# Editing a minibinder against an archaeal thioredoxin family protein

Our target was a thioredoxin family protein from Candidatus Aenigmatarchaeota archaeon. Its site combined a hydrophobic stretch of helix, the loop that followed, and an arginine on a nearby strand.

Here is the target: MVFLTVIKMKIEVFYTKNCPKCPAAKALCAELAKEFGLEYVERDLEENLIEALQNGIAAAPTVVLDGKIVSRGAVPAKEKLVEEINKLKGK

And here is the starting binder, a helical design of 63 residues: SSQVERFKRLLKKELKELAEENNPEKYNKLIKKIDRLFDEDNSDDLEKVQKKVAKIIKDFYAQ

Backbone model:
């Protein structure tokens, strides 16, 4: 079934080059992606700006979990991000 | 036209959320520039509108 190979949850971090908060957001998201078996993706906001804007993303860091914006222009609290991951895993 | 209006509404909503959650003074300046663009540009071409928005945002983050 092709569907199973594309249903892995994805956590995305949209960043910019001069973004003081972005390293912390990337580190947190990468850690949780590894812990929960998620695909981890970093997206340069400036290089992907049209696509990002189509989804209402206009700030860095922005954390997107399976298409849902979890945090805008900030590093999300770890507990909140874990809670959102568990919600999407069917809890 | 409906695609352009839908994009404008989505972006305004997300920028408002951004400003309220973080640094209102910083992001309100971005919002004002975007609002001015939307007031002055009545194009129905979604790609053209998005490119203009993208330039404003790119310049905002280049400072």
């Amino acid at each position: 079934m092709v569907f199973l190979t594309v249903i892995k949850m994805k956590i995305e971090v949209f960043y910019t080059k001069n973004c003081p908060k972005c390293p912390a957001a990337k580190a947190l998201c990468a850690e949780l992606a590894k812990e929960f078996g998620l695909e981890y993706v970093e997206r340069d906001l400036e290089e992907n700006l049209i696509e990002a804007l189509q989804n209402g993303i206009a700030a860095a860091p922005t954390v997107v979990l399976d298409g849902k914006i979890v945090s805008r222009g900030a590093v999300p609290a770890k507990e909140k991000l874990v809670e959102e991951i568990n919600k999407l895993k069917g809890k | 036209s409906s695609q352009v209006e839908r994009f404008k509404r989505l972006l305004k909503k997300e920028l408002k959320e951004l400003a309220e959650e973080n640094n209102p003074e910083k992001y309100n300046k971005l919002i004002k520039k975007i609002d001015r663009l939307f007031d002055e540009d009545n194009s129905d071409d979604l790609e053209k509108v998005q490119k203009k928005v993208a330039k404003i945002i790119k310049d905002f983050y280049a400072q």

At the outset, the binder's third helix lay against target L49, I50 and L53. Its first helix crossed the target loop around G56 and brought glutamates up to target R72. Keep in mind that every structure and binding change here was computed, and none was measured. Each step edited the best design so far, which we will call the working design.

## Step 1: Q3E, K51Y, V53A and Y61I

Binder Q3 had no lasting target contact, K51 grazed target I50, and V53 rested on target L53. Binder Y61 lay against target A58 and A59, hydrogen-bonding to the A58 backbone.

Next to the starting design, the variant was predicted to bind better, and it became the working design. I61 now met target L45 and E46, while A53 only brushed target L53 and binder I57 lost target L49. E3 and Y51 changed no contacts. The new packing at 61 may have outweighed the losses, but no edit was isolated.

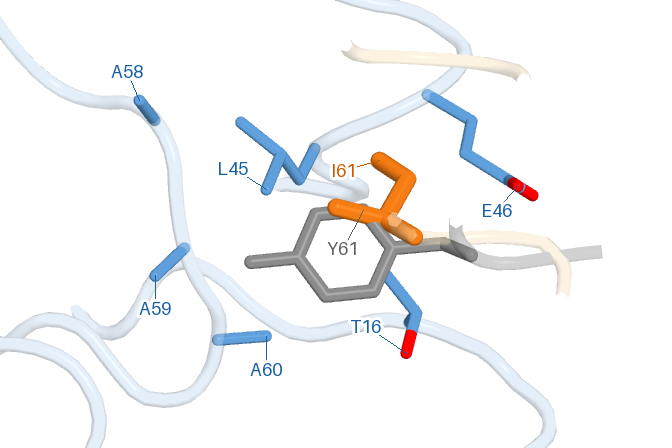
Y61I near target L45, E46, A58 and A59, with the old side chain gray, the new one orange and target residues blue. The close-ups each come from a single predicted structure, whose polar contacts are dashed; the text follows the consensus of the predictions, so the two can differ.

## Step 2: F7W, E14W, L15M and Y51V

Binder F7 rested on target L53, and E14 touched target G56 and formed a salt bridge with R72. Binder L15 and Y51 skimmed target A58 and I50, respectively.

Predicted binding trailed far behind that of the working design. No reliable pose emerged, so we can only infer that bulky tryptophans or the missing negative charge disrupted the fit.

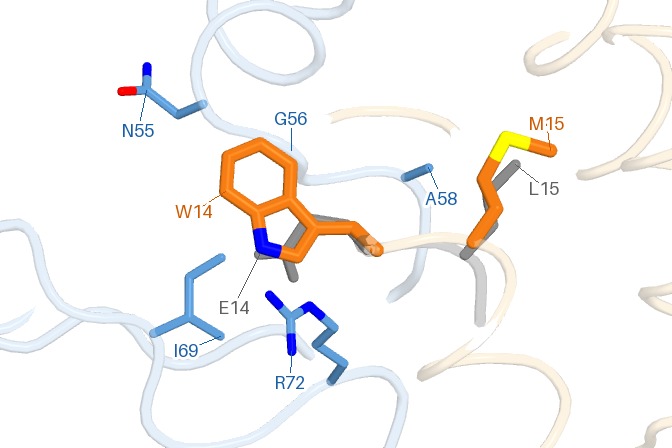
E14W and L15M near target G56, A58 and R72.

## Step 3: F7Y and E21A

Both positions sat in the binder's first helix, F7 against target L53 and E21 paired with target R72.

The prediction for the binder: these edits made it bind far worse. Its placement was uncertain. Alanine cannot form a salt bridge, and tyrosine's hydroxyl may have suited a leucine neighbour poorly.

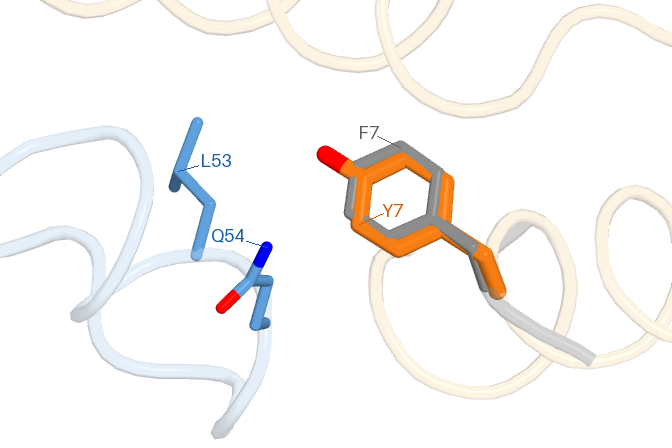
F7Y, overlaid on the earlier pose, near target L53 and Q54.

## Step 4: L15E and I61R

Binder L15 lightly touched target A58, while I61 sat against target L45 and E46.

Compared with the working design, this variant was expected to bind far worse. It had no dependable pose. Both edits replaced hydrocarbon with charge, which may have been costly to bury.

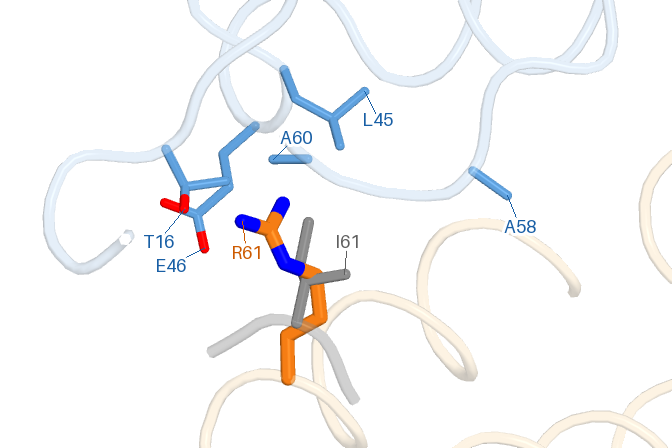
I61R, overlaid on the earlier pose, near target L45, E46 and A58.

## Step 5: K16R and E47K

Neither K16, in the binder's first helix, nor E47, in its third, had a consistent partner on the target.

Modelled binding surpassed that of the working design, and both edits were carried forward. R16 and K47 made no lasting target contact either, so the contacts did not explain the gain.

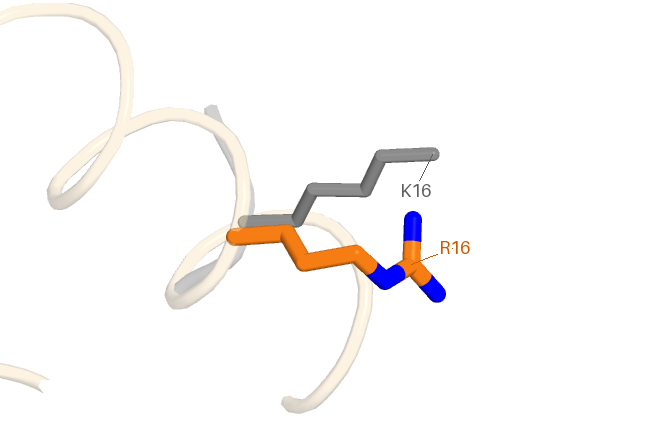
K16R, with no target residue near enough to be drawn.

## Step 6: I57L and K58V

In the binder's third helix, I57 nestled against target L53 and A58, and K58 grazed target L49.

The computed verdict was that these edits made the binder bind far worse. Its position could not be established. Leucine's different branching may have fitted badly, or valine, a poor helix former, may have unsettled the helix.

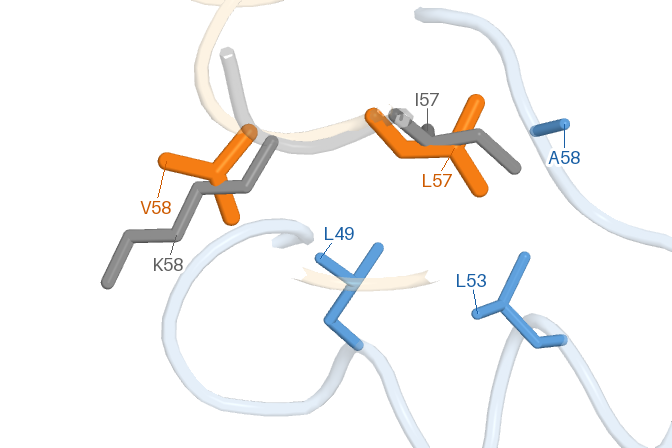
I57L and K58V near target L49, L53 and A58.

## Step 7: L10N and N22L

Binder L10 covered target N55 and G56. N22, in the loop after the first helix, hydrogen-bonded to the backbone of target R72.

Beside the working design, the variant was predicted to bind far worse, and no trustworthy pose appeared. Leucine's side chain cannot make that hydrogen bond, and asparagine offers less nonpolar surface at 10. Either could have mattered.

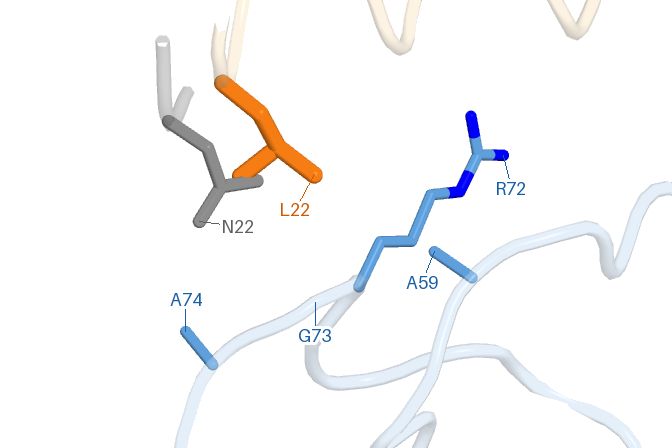
N22L near target A59, R72, G73 and A74.

## Step 8: F7M, Y51I, A53T and A54E

Binder F7 and A54 rested on target L53 and L49, respectively. Binder Y51 and A53 made only glancing contact with target I50 and L53.

Computed binding fell far short of the working design's, with the pose unresolved. A glutamate facing target L49 was a plausible liability, though we cannot separate it from the other edits.

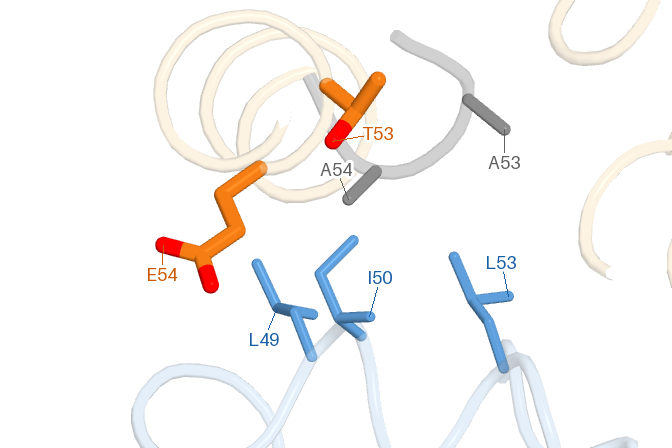
A54E and A53T near target L49, I50 and L53.

## Step 9: E14P and E21V

Both binder glutamates formed salt bridges with target R72, and E14 also touched target G56.

These edits, by prediction, made the binder bind far worse. No credible arrangement was found. Removing the charges probably weakened the hold on R72, and proline may also have distorted the first helix.

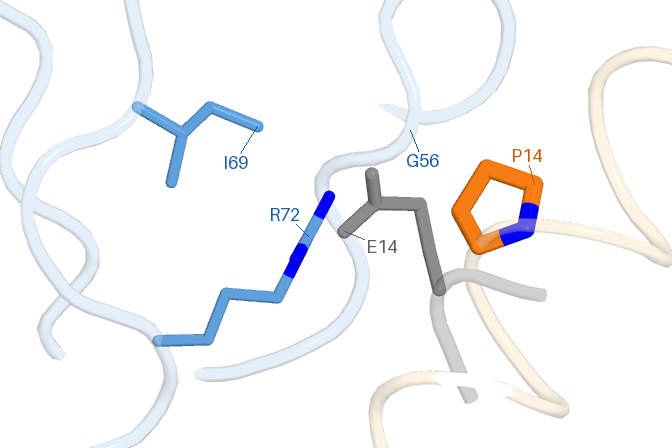
E14P near target G56, I69 and R72.

## Step 10: E17W and K58I

Binder E17 lay along target R72, by now in a salt bridge, while binder K58 just reached target L49.

Against the working design, the variant was modelled as binding far worse. Its contacts were uncertain, but exchanging an arginine's acidic partner for a large neutral ring may have contributed.

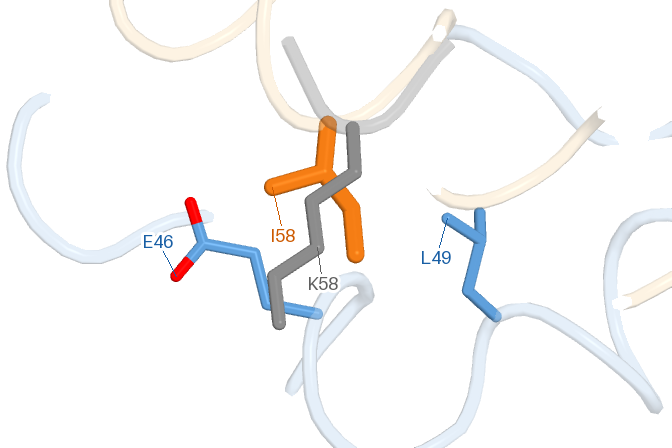
K58I near target E46 and L49.

## Step 11: E14Q and E17D

Binder E14 and E17, about a helical turn apart, both paired with target R72, and E14 also met target G56.

Expected binding lagged far behind that of the working design, and no clear pose resulted. Glutamine keeps the length without the charge, and aspartate keeps the charge with less reach. The pairing may have needed both properties.

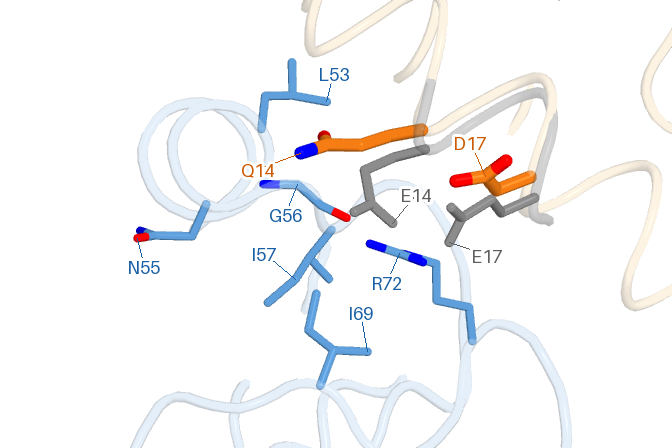
E14Q and E17D near target G56, I69 and R72.

## Step 12: E21G and I61F

Binder E21 formed a salt bridge with target R72, and I61 leaned on target L45 and E46.

The forecast for the binder was that these edits made it bind far worse. It could not be placed reliably. Glycine removed a charge and may have loosened the helix end, while phenylalanine may have fitted less well than isoleucine.

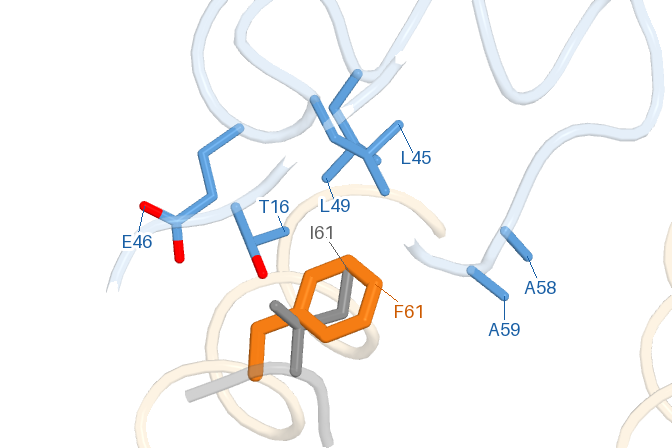
I61F near target L45, E46, L49 and A58.

## Step 13: L18Q and A62K

Binder L18 was tucked against target A59 and R72. A62, near the binder's end, had no regular target contact.

Relative to the working design, the variant was predicted to bind far worse. Without a dependable pose, our best guess is that polar glutamine was a poor substitute for leucine's hydrophobic surface.

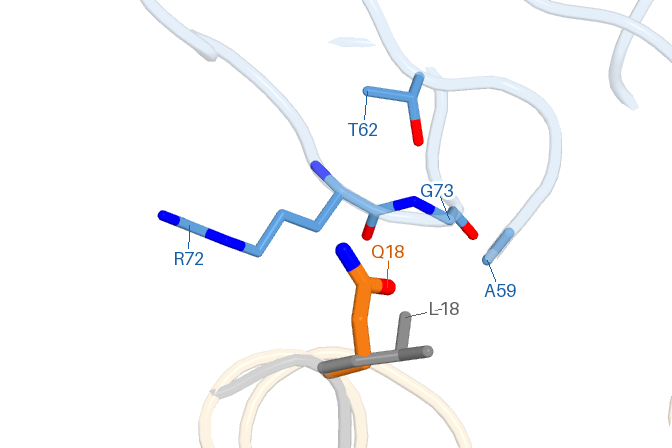
L18Q, overlaid on the earlier pose, near target A59, R72 and G73.

## Step 14: L10M and I57V

Binder L10 lay over target N55 and G56, and binder I57 met target L53 and A58.

Predicted binding exceeded that of the working design, and both edits were kept. M10 retained leucine's partners, while V57 added target L49 to isoleucine's. Elsewhere, binder Y27 gained contact with target A59, and binder K13 no longer sat close to the like-charged target R72. Better packing and less repulsion may have helped, though neither edit can take sole credit.

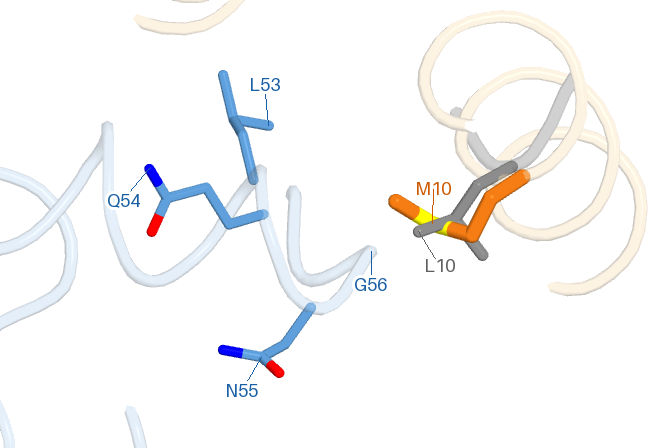
L10M near target L53, Q54, N55 and G56.

## Step 15: E14F, L15Q, Y27Q and V57A

Binder E14 engaged target G56 and R72, and L15 skimmed target A58. Y27, in the binder's second helix, touched target A59, while V57 met target L49, L53 and A58.

In the calculation, these edits made the binder bind far worse, leaving its pose in doubt. Giving up a salt bridge and considerable hydrophobic surface together was the likely cause.

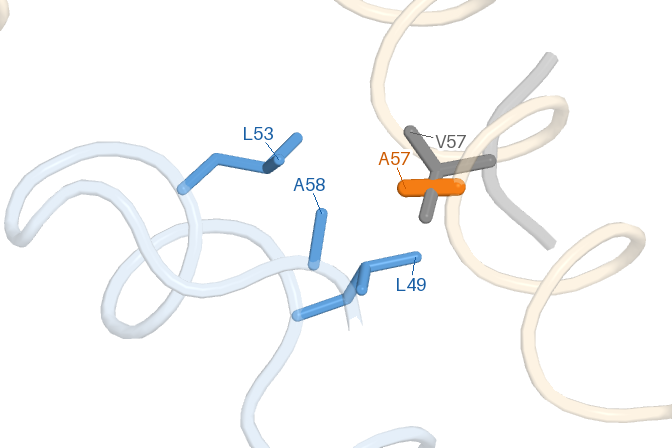
V57A near target L49, L53 and A58.

## Step 16: F7R and E21R

Binder F7 sat on target L53, and E21 lay against target R72 in a salt bridge.

Next to the working design, the variant was expected to bind far worse. It adopted a different pose, with binder R7 near target R72, and binder R21 touching target N18 and making a backbone hydrogen bond there. Charge repulsion and the missing aromatic ring may have disfavoured the original arrangement.

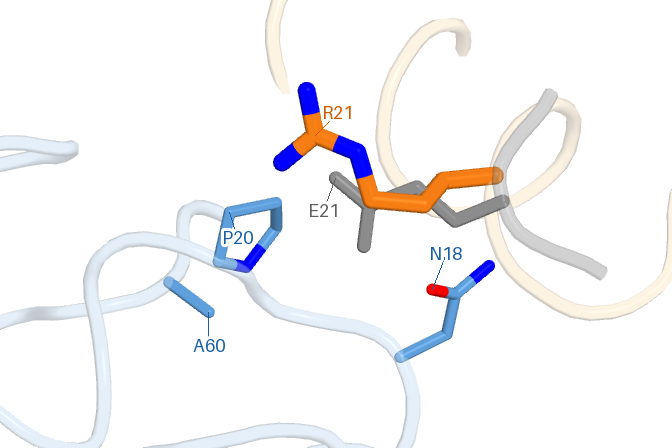
E21R near target N18, P20 and A60, with the old binder overlaid on the new pose.

## Step 17: E14Q and I61F

Binder E14 touched target G56 and paired with R72, while I61 contacted target L45 and E46.

Modelled binding ran far behind that of the working design, with no settled pose. Each edit had appeared in an earlier unfavourable pair, but never alone, so the lost charge, the larger ring or both could have been responsible.

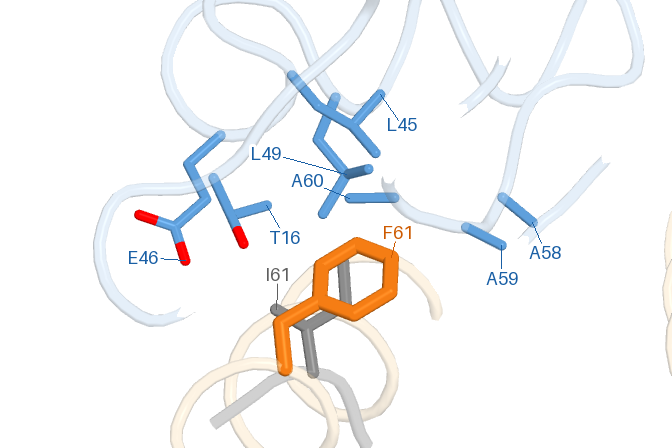
I61F near target T16, L45, E46 and L49.

## Step 18: L11A and E17D

Binder L11 brushed target L53 and G56, and E17 held target R72 in a salt bridge.

The prediction here: these edits made the binder bind far worse. Its placement remained unclear. Aspartate may have fallen short of the arginine, or alanine may have left the first helix poorly supported.

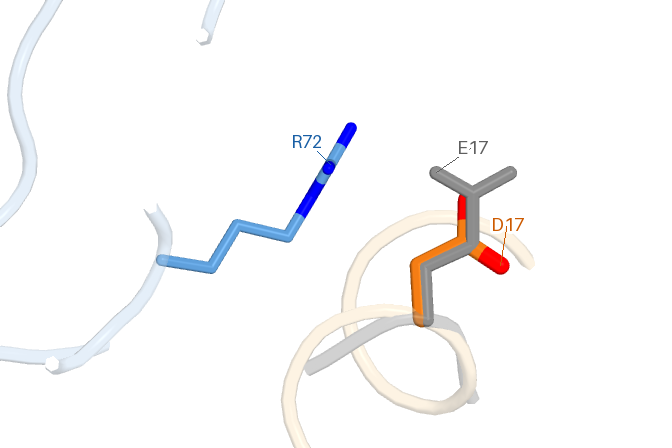
E17D, overlaid on the earlier pose, near target R72.

## Step 19: L18H and I61Y

Binder L18 rested against target A59 and R72, and I61 against target L45 and E46.

Compared with the working design, the variant was computed to bind far worse, and it lacked a convincing pose. Tyrosine at 61 had been accommodated in the starting design, which cast some suspicion on the more polar histidine at 18, although the rest of the binder had since changed.

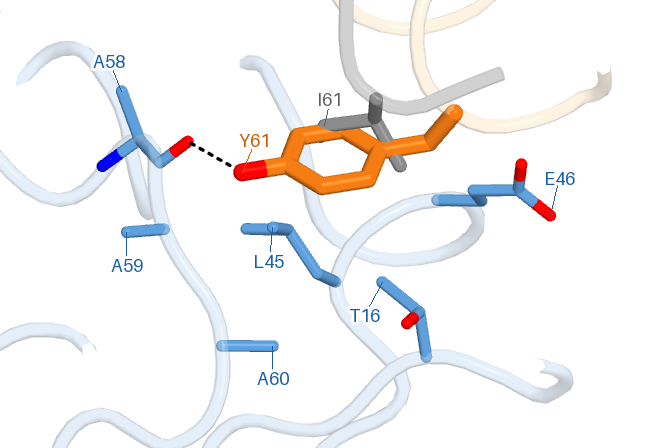
I61Y near target L45, E46, A58 and A59.

## The resulting design

The best design overall came from step 14 and carried Q3E, L10M, K16R, E47K, K51Y, V53A, I57V and Y61I. It was predicted to bind far better than the start, with a confidently modelled interface.

Here is its sequence: SSEVERFKRMLKKELRELAEENNPEKYNKLIKKIDRLFDEDNSDDLKKVQYKAAKIVKDFIAQ

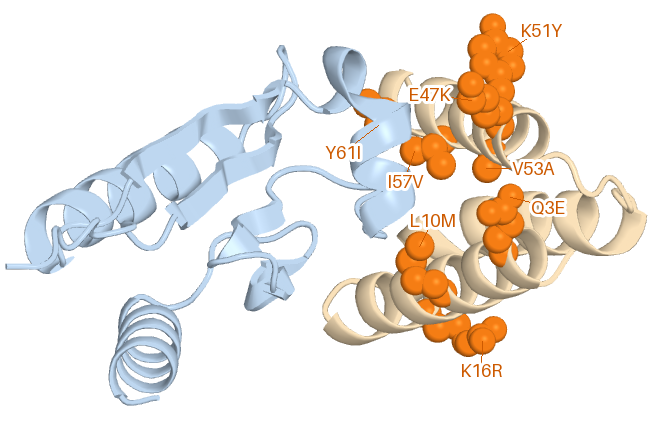
The whole final complex, with the target pale blue, the binder pale orange and side chains that differ from the start as orange spheres.

## What this target wanted from a binder

So what did the predictions favour? Edits always came in groups, so our lessons about single positions remain inferences. Around target R72, the favoured binder offered glutamates at 14, 17 and 21 for salt bridges, leucine at 18 for packing, and asparagine at 22 for a hydrogen bond to the backbone.

Along the target's helix and loop, the predictions favoured mostly hydrophobic side chains: F7 on target L53, M10 over target N55 and G56, and Y27 on target A59. The binder's third helix supplied small A54 against target L49, branched V57 against target L49, L53 and A58, and I61 against target L45 and E46. Binder Q50, never edited, added a hydrogen bond to target Q54.

The predictions argued against neutralising, shortening or reversing those glutamates, since every variant that altered one fared far worse. They also discouraged polar or charged replacements on the hydrophobic face, substitutes for F7, and aromatic rings at 61. What they favoured was long acidic side chains around the arginine, with closely fitted nonpolar ones beside them.